# Side-chain edits in a minibinder against an actinomycete integrase

## The starting design

The target was an integrase from Actinomycetes, possibly a single domain of it, and the binder was an 82-residue miniprotein. Every structure and effect described here came from computational prediction, and none was measured.

Target sequence: MATNGSLNDMEQWRSVVEYRRRKRNPAYTHQTRHSVPAYLDEWEEAILTDVRGPYQSAENARRQASRDASDRGRSARIVRVYVERASLAWEPFDERDPETKKWGGS

Starting binder sequence: MNSFLIALANLPDTELSRMVKKDFIEKYPKELETKSLDELANMFLKFIDEAVDEYRKKGIKFTESDVDSLIKDIDEKVDEVQ

Predicted starting complex, target first:
Amino acid sequence: MATNGSLNDMEQWRSVVEYRRRKRNPAYTHQTRHSVPAYLDEWEEAILTDVRGPYQSAENARRQASRDASDRGRSARIVRVYVERASLAWEPFDERDPETKKWGGS
Amino acid sequence: MNSFLIALANLPDTELSRMVKKDFIEKYPKELETKSLDELANMFLKFIDEAVDEYRKKGIKFTESDVDSLIKDIDEKVDEVQ
Repeated sequence: MATNGSLNDMEQWRSVVEYRRRKRNPAYTHQTRHSVPAYLDEWEEAILTDVRGPYQSAENARRQASRDASDRGRSARIVRVYVERASLAWEPFDERDPETKKWGGS
Repeated sequence: MNSFLIALANLPDTELSRMVKKDFIEKYPKELETKSLDELANMFLKFIDEAVDEYRKKGIKFTESDVDSLIKDIDEKVDEVQ
């Protein structure tokens, strides 16, 4: 469990929507445009990912993910909708010798 | 100017139509001089998908509504020049 403090931790959030596009109909041409639909009732295998952020709260990321999923879902198949958290924790990196007054951790 | 180029010039002015039209003309200069209106229309319809995928790789994302509109628009403008 990460410790969080105002000076040592930042939490950032982002929205993620994963979706599949509808397949284009390969039989659709200018000549067939009145006979066949441009899209099939099938989905591409590839999963595309839309990411937005960062946000300062999970609530803002959740709200954006919901909006994007609703908009994208009008024409695509939604696979997964989630929020990601990134958090920072301070670690020692270098130390100054109190006697010699020299940096040089390595 | 051949009929397909007239159809392209008459496309509604959107960000997607400008980008696809420019890229198509740059990629297929020979075909624009030698292919029929029908052949060029079908090449353009296929090119839309390829172009949109390339734009997405560069971070420029168009909606399926944008793509559907361009498909409808080019079919309409090709009909108008026939």

The binder met the target mainly through its fourth and fifth helices. On helix 4, D38, A41, N42 and L45 covered the target loop from Y28 to Q31, D49 and D53 paired with target R24 and R21, and R56 reached a target strand at L48 to D50. K61, in the connecting loop, also paired with target D50. Helix 5 ran back past target S75 and Y39 to Y28, H30 and R33.

Each candidate was made from, and compared with, the best design so far, called the template.

## A41G, L45F and E64I

By the model's reckoning, the candidate with A41G, L45F and E64I was a far weaker binder than the template. A41 had rested on target H30, L45 on Y28, T29 and H30, and E64 had hydrogen-bonded to S75. The candidate could not be placed reliably. Helix-loosening glycine, bulky phenylalanine or the loss of a polar group could each have been responsible.

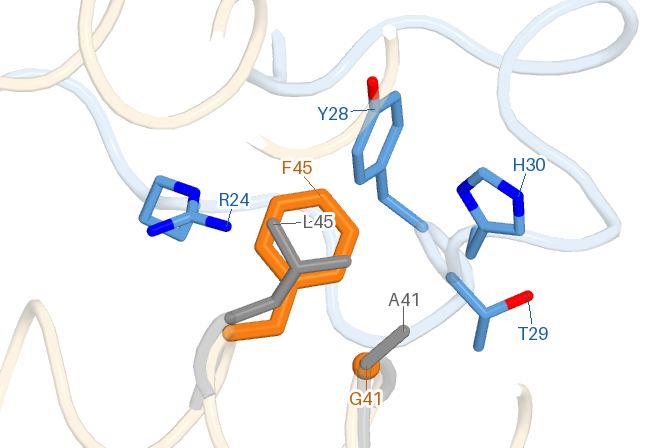
L45F and A41G laid onto the earlier pose near target R24, Y28, T29 and H30, with old side chains gray, new ones orange and target residues blue. Here and below, any dashes link polar atoms that lie close in one sampled model; only those that persist from model to model count as bonds in the text.

## N2S, E15R and F62I

Judged against the template, N2S, E15R and F62I conferred greatly diminished predicted binding. None of the original residues had touched the target consistently, and the candidate's position was uncertain, so contacts do not explain the result. An effect on the binder's own fold is possible.

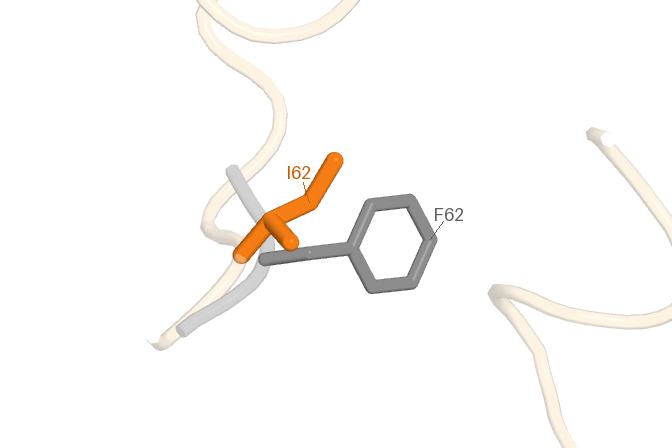
F62I, with no target residue close enough to be drawn.

## R56A

What R56A produced was weaker predicted binding. The arginine on helix 4 had lain against target L48, hydrogen-bonded to Y19 and the T49 backbone, and formed a salt bridge with D50. Alanine kept none of these, a loss that apparently outweighed any relief from removing a positive charge near target R72.

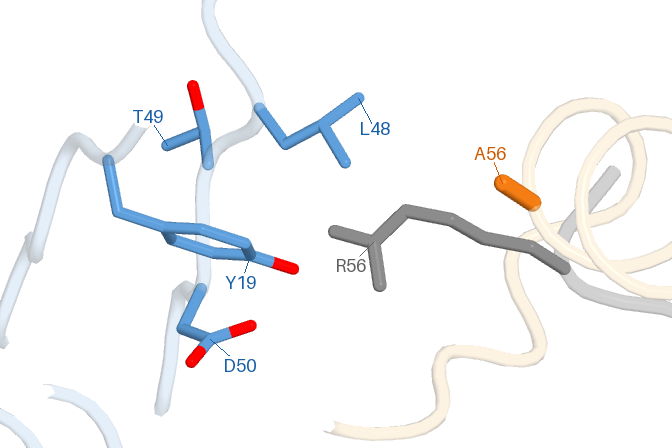
R56A beside target Y19, L48, T49 and D50.

## V52E, S69N and I74F

The model rated the combination of V52E, S69N and I74F a weaker binder than the template. V52 had only grazed target R21, whereas glutamate formed salt bridges with R21 and R24, and binder D49 also gained R21. Positions 69 and 74 stayed off the target. However, binder A41 lost target H30, and R56 lost L48 and the T49 backbone, so added charge pairing did not ensure a better overall fit.

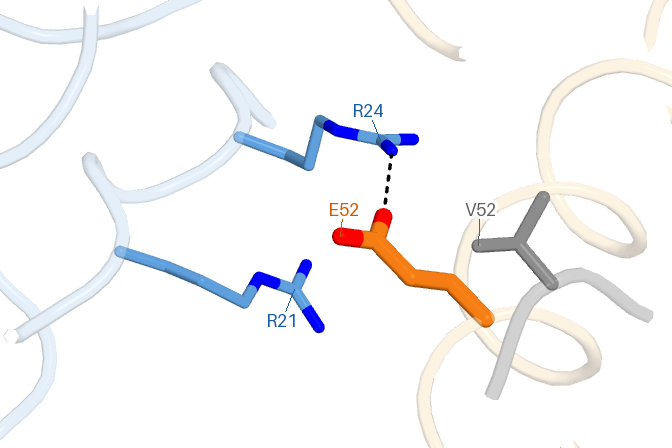
V52E beside target R21 and R24.

## L45I

Relative to the template, L45I diminished predicted binding. Leucine had fitted against target Y28, T29 and H30, and with isoleucine no dependable placement emerged. Since the two are similarly sized and hydrophobic, shape probably mattered, isoleucine branching closer to the helix backbone.

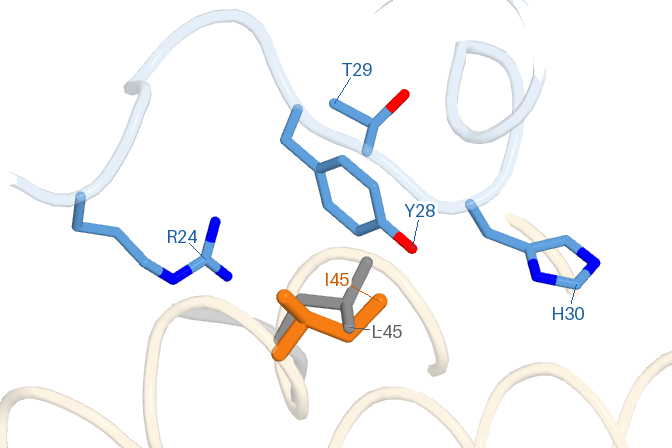
L45I beside target R24, Y28, T29 and H30.

## R56F

R56F produced much weaker binding in the prediction, and the binder's location became uncertain. Phenylalanine offered bulk but could not reproduce arginine's bonds to target Y19, T49 and D50. Together with the alanine result, this suggested that the site needed polar reach.

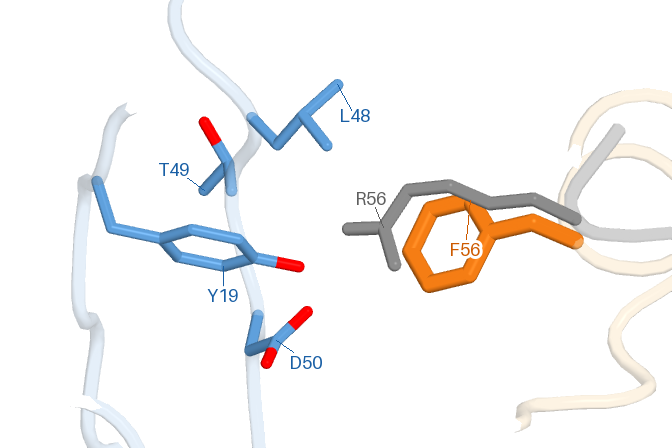
R56F laid onto the earlier pose near target Y19, L48, T49 and D50.

## D75Q

By the model's estimate, the D75Q candidate was a far weaker binder than the template. On helix 5, the aspartate had hydrogen-bonded to target Y28 and H30 and lain against R33. Glutamine, longer and uncharged, gave no trustworthy pose, hinting that a short acid suited this group of hydrogen-bond donors.

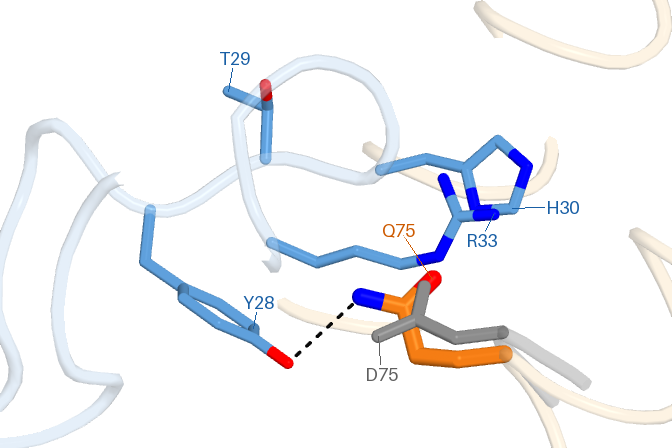
D75Q beside target Y28, T29, H30 and R33.

## D38S

Compared with the template, D38S sharply reduced expected binding. D38, early in helix 4, had touched and hydrogen-bonded to target Q31. Serine may have been too short to keep that bond, although the modelled complex was too uncertain to show this.

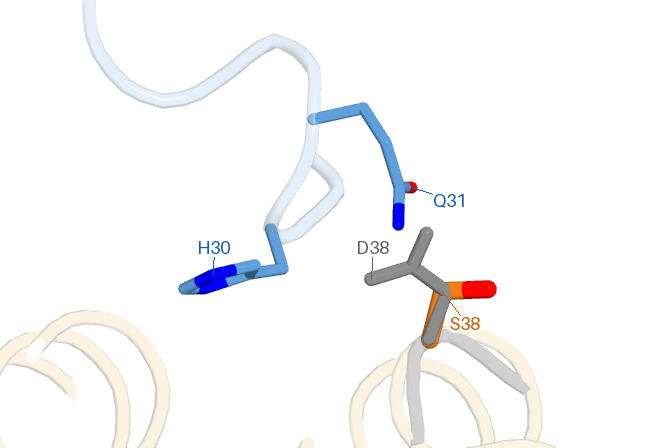
D38S laid onto the earlier pose near target H30 and Q31.

## K61Y, I74L and D79E

What K61Y, I74L and D79E produced together was much tighter predicted binding, and this candidate became the template. Tyrosine traded lysine's salt bridge with target D50 for a broad contact along D50, V51 and R52, with a hydrogen bond to the V51 backbone. Nearby, the binder's F62 backbone bonded to target R72, T63 settled against D71 and R72, and R56 no longer sat close to the like charge of R72.

L74, like the isoleucine before it, stayed off the target, while E79 kept the salt bridge to target R33 but lost the bond to H30. Closer seating of the binder's loop is a plausible explanation, but no edit was tested alone.

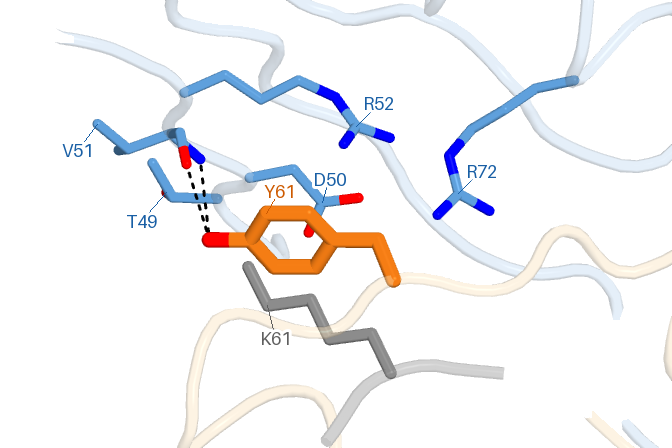
K61Y beside target T49, D50, V51, R52 and R72.

## R56A, Y61H and D68P

The model ranked the candidate with R56A, Y61H and D68P a far weaker binder than the new template. A56 retained only target L48. H61 bonded to target Y19 and the T49 backbone instead of lying along V51 and R52, and binder T63 lost D71 and R72. P68 still touched target Y39 but may have distorted helix 5. Although R56A had been unfavorable earlier, its share here could not be separated.

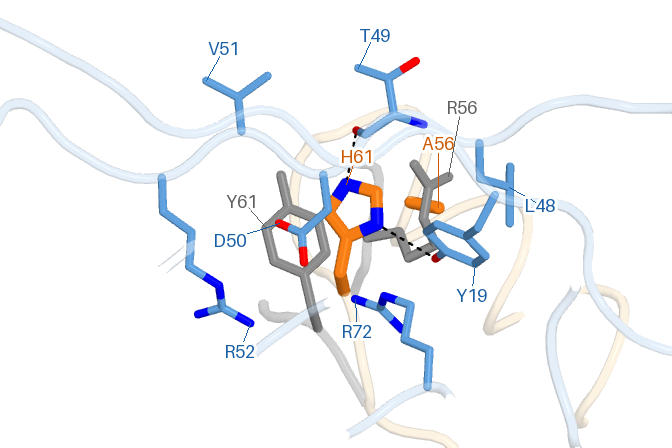
Y61H and R56A beside target Y19, L48 to R52, and R72.

## D53S

Against the template, D53S conferred greatly diminished predicted binding. The aspartate's salt bridge with target R21 disappeared, and serine made no lasting contact. Binder L45, R56 and E64 also lost contacts with target Y28, Y19 and S75, respectively, suggesting that this charge pair helped position the wider interface.

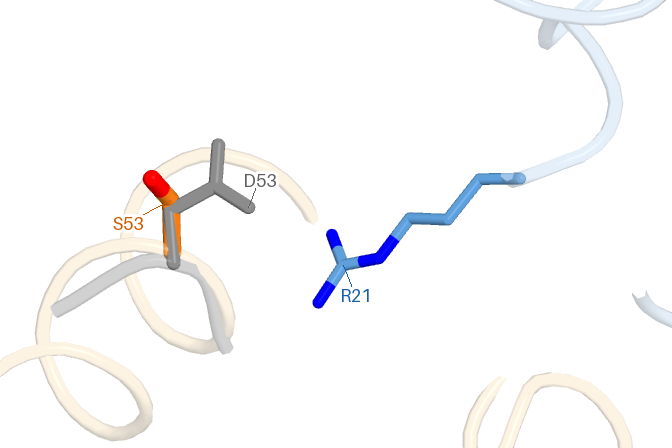
D53S beside target R21.

## Y61F, T63I and Q82A

Y61F, T63I and Q82A yielded much weaker modelled binding. F61 still covered target D50 to R52 but, lacking the hydroxyl, made no bond to the V51 backbone. I63 kept threonine's neighbors, and A82 gave up only a marginal touch on target H30. Binder R56 also lost its polar links to the target. The missing hydroxyl was a reasonable suspect, though it was not isolated.

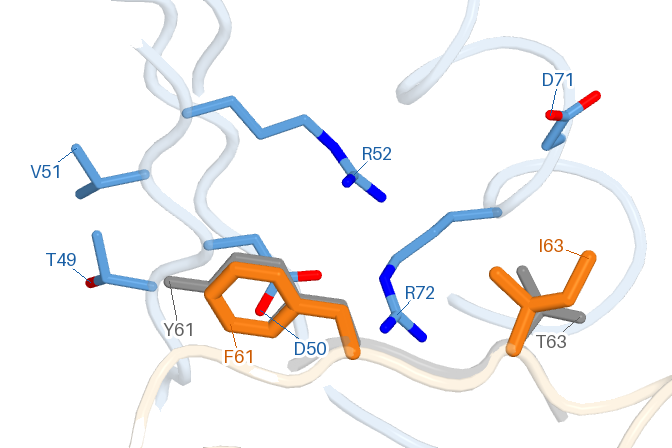
Y61F and T63I beside target T49 to R52, D71 and R72.

## L45Q

In the model's assessment, the L45Q candidate was a far weaker binder than the template. Glutamine kept target Y28 but lost T29 and H30, and binder R56 lost its bond to Y19. With the isoleucine result, this implied that both leucine's nonpolar surface and its shape suited the target loop.

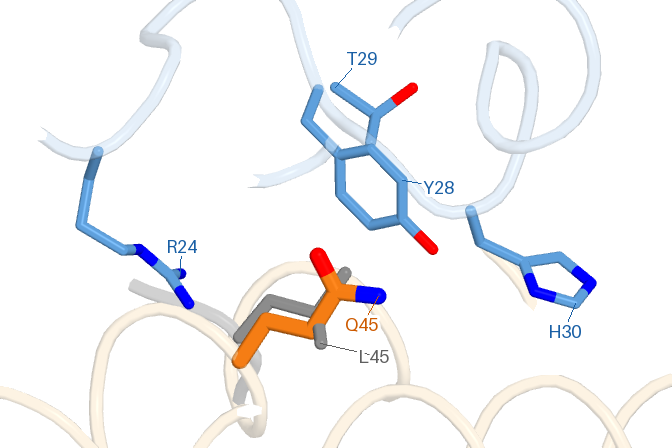
L45Q beside target R24, Y28, T29 and H30.

## N42E

Judged against the template, N42E strongly diminished predicted binding. Asparagine had hydrogen-bonded to target Q31 and the H30 backbone, whereas glutamate merely touched T29. Its binder neighbors D38, A41 and L45 also lost contacts. A longer side chain unable to donate hydrogen bonds probably fitted this spot poorly.

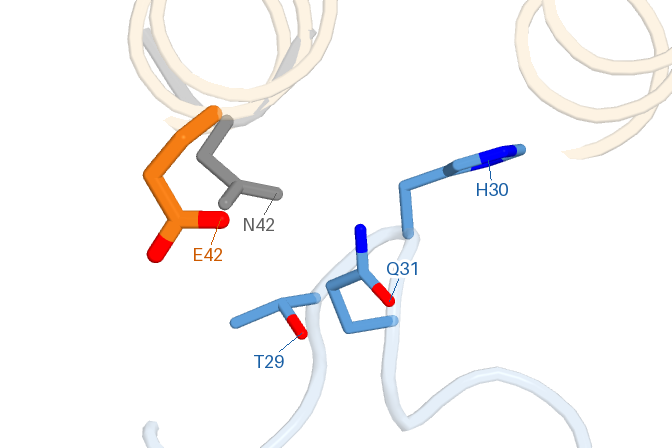
N42E beside target T29, H30 and Q31.

## D75T

What D75T produced was much weaker computed binding. Threonine stayed against target R33 but lost the bonds to Y28 and H30, and binder L45 and R56 lost contacts too. As with glutamine, a neutral polar group seemed unable to replace the carboxylate.

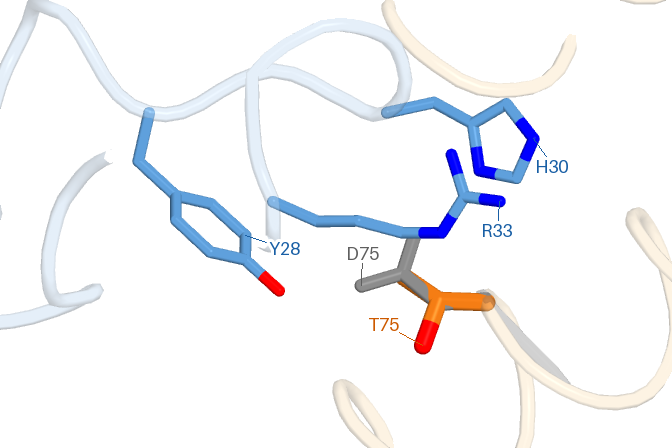
D75T beside target Y28, H30 and R33.

## D38L, R56N and Y61I

By the model's reckoning, D38L, R56N and Y61I made a far weaker binder than the template. L38 touched target H30 instead of bonding to Q31, while N56 and I61 only brushed the target strand. Binder F62 lost its backbone bond to target R72. Although binder D68 gained a bond to Y39, hydrogen bonds were lost at every edited position, and any of these losses could have contributed.

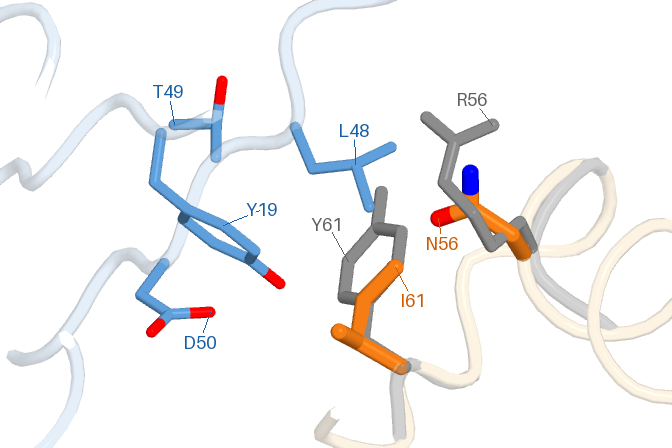
Y61I and R56N near target Y19, L48, T49 and D50, with the old binder laid onto the new pose.

## L45S, R56W and E64D

Relative to the template, L45S, R56W and E64D greatly reduced expected binding. The candidate had no reliable placement. Serine removed leucine's hydrophobic bulk, tryptophan removed arginine's charge, and aspartate shortened a side chain that had reached target R21, R72 and S75. Their individual effects remained unresolved.

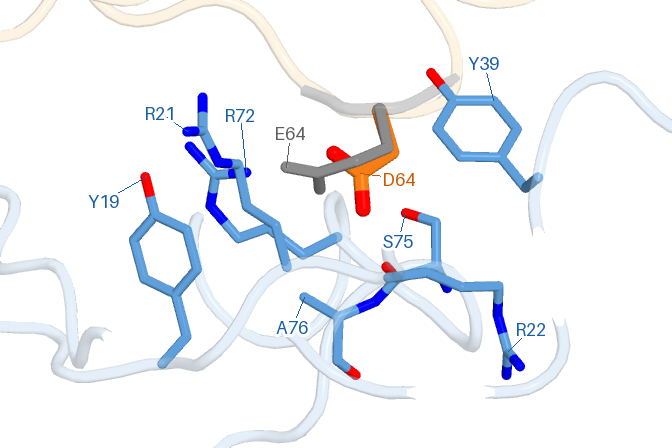
E64D laid onto the earlier pose near target Y19, R21, R22, Y39, R72, S75 and A76.

## D68E

D68E produced tighter predicted binding and was carried forward. Like aspartate, the longer glutamate on helix 5 lay against target Y39. Elsewhere, binder E64 gained a hydrogen bond to the target's A76 backbone, while R56 lost its bond to Y19. A small adjustment of the helix may have helped, but the contacts explain the gain only partly.

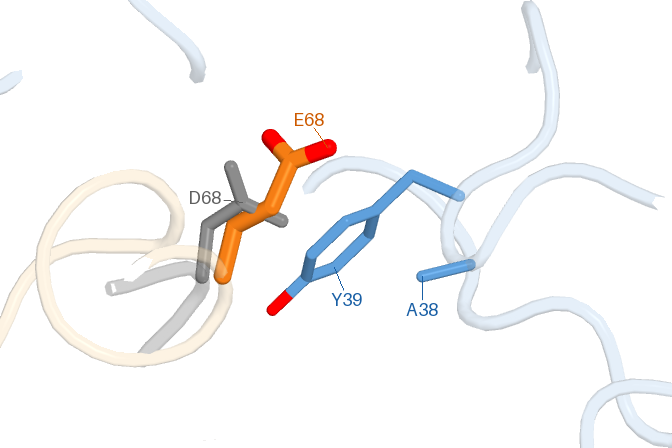
D68E beside target A38 and Y39.

## The final design

The best design overall carried K61Y, D68E, I74L and D79E. It was predicted to bind far better than the starting design, with a confidently modelled interface.

Final binder sequence: MNSFLIALANLPDTELSRMVKKDFIEKYPKELETKSLDELANMFLKFIDEAVDEYRKKGIYFTESDVESLIKDLDEKVEEVQ

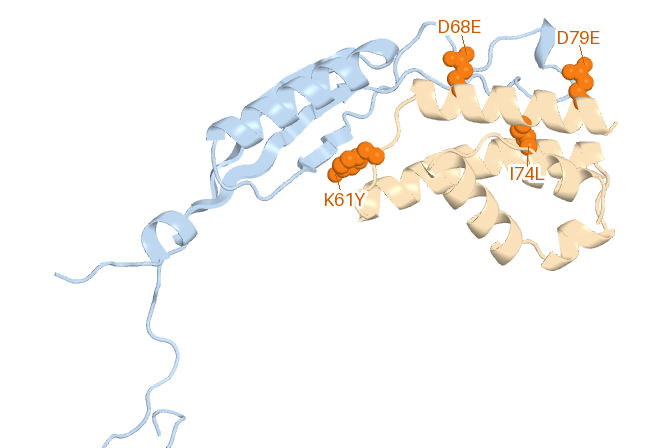
The final complex, with the target pale blue, the binder pale orange and side chains that differ from the start as orange spheres.

## What this target wants from a binder

At the target's Y28 to Q31 loop, the predictions favor closely fitted side chains: leucine at binder position 45, asparagine at 42, and aspartate at 38 and 75. They also favor an acid at 53 facing target R21 and arginine at 56 reaching the L48 to D50 strand. Single edits support each of these choices, as they do glutamate at 68 against target Y39.

Tyrosine at binder position 61, covering target D50 to R52 and bonding to the backbone, appears favorable, though it was only tested alongside other edits. Binder D49, E64 and E79 complemented target R24, R72 and R33, but their contributions were not isolated.

The predictions argue against removing these charges and hydrogen-bonding groups, substituting isoleucine or a polar residue at 45, or assuming that extra salt bridges will help. They also counsel care with binder residues that make no target contact.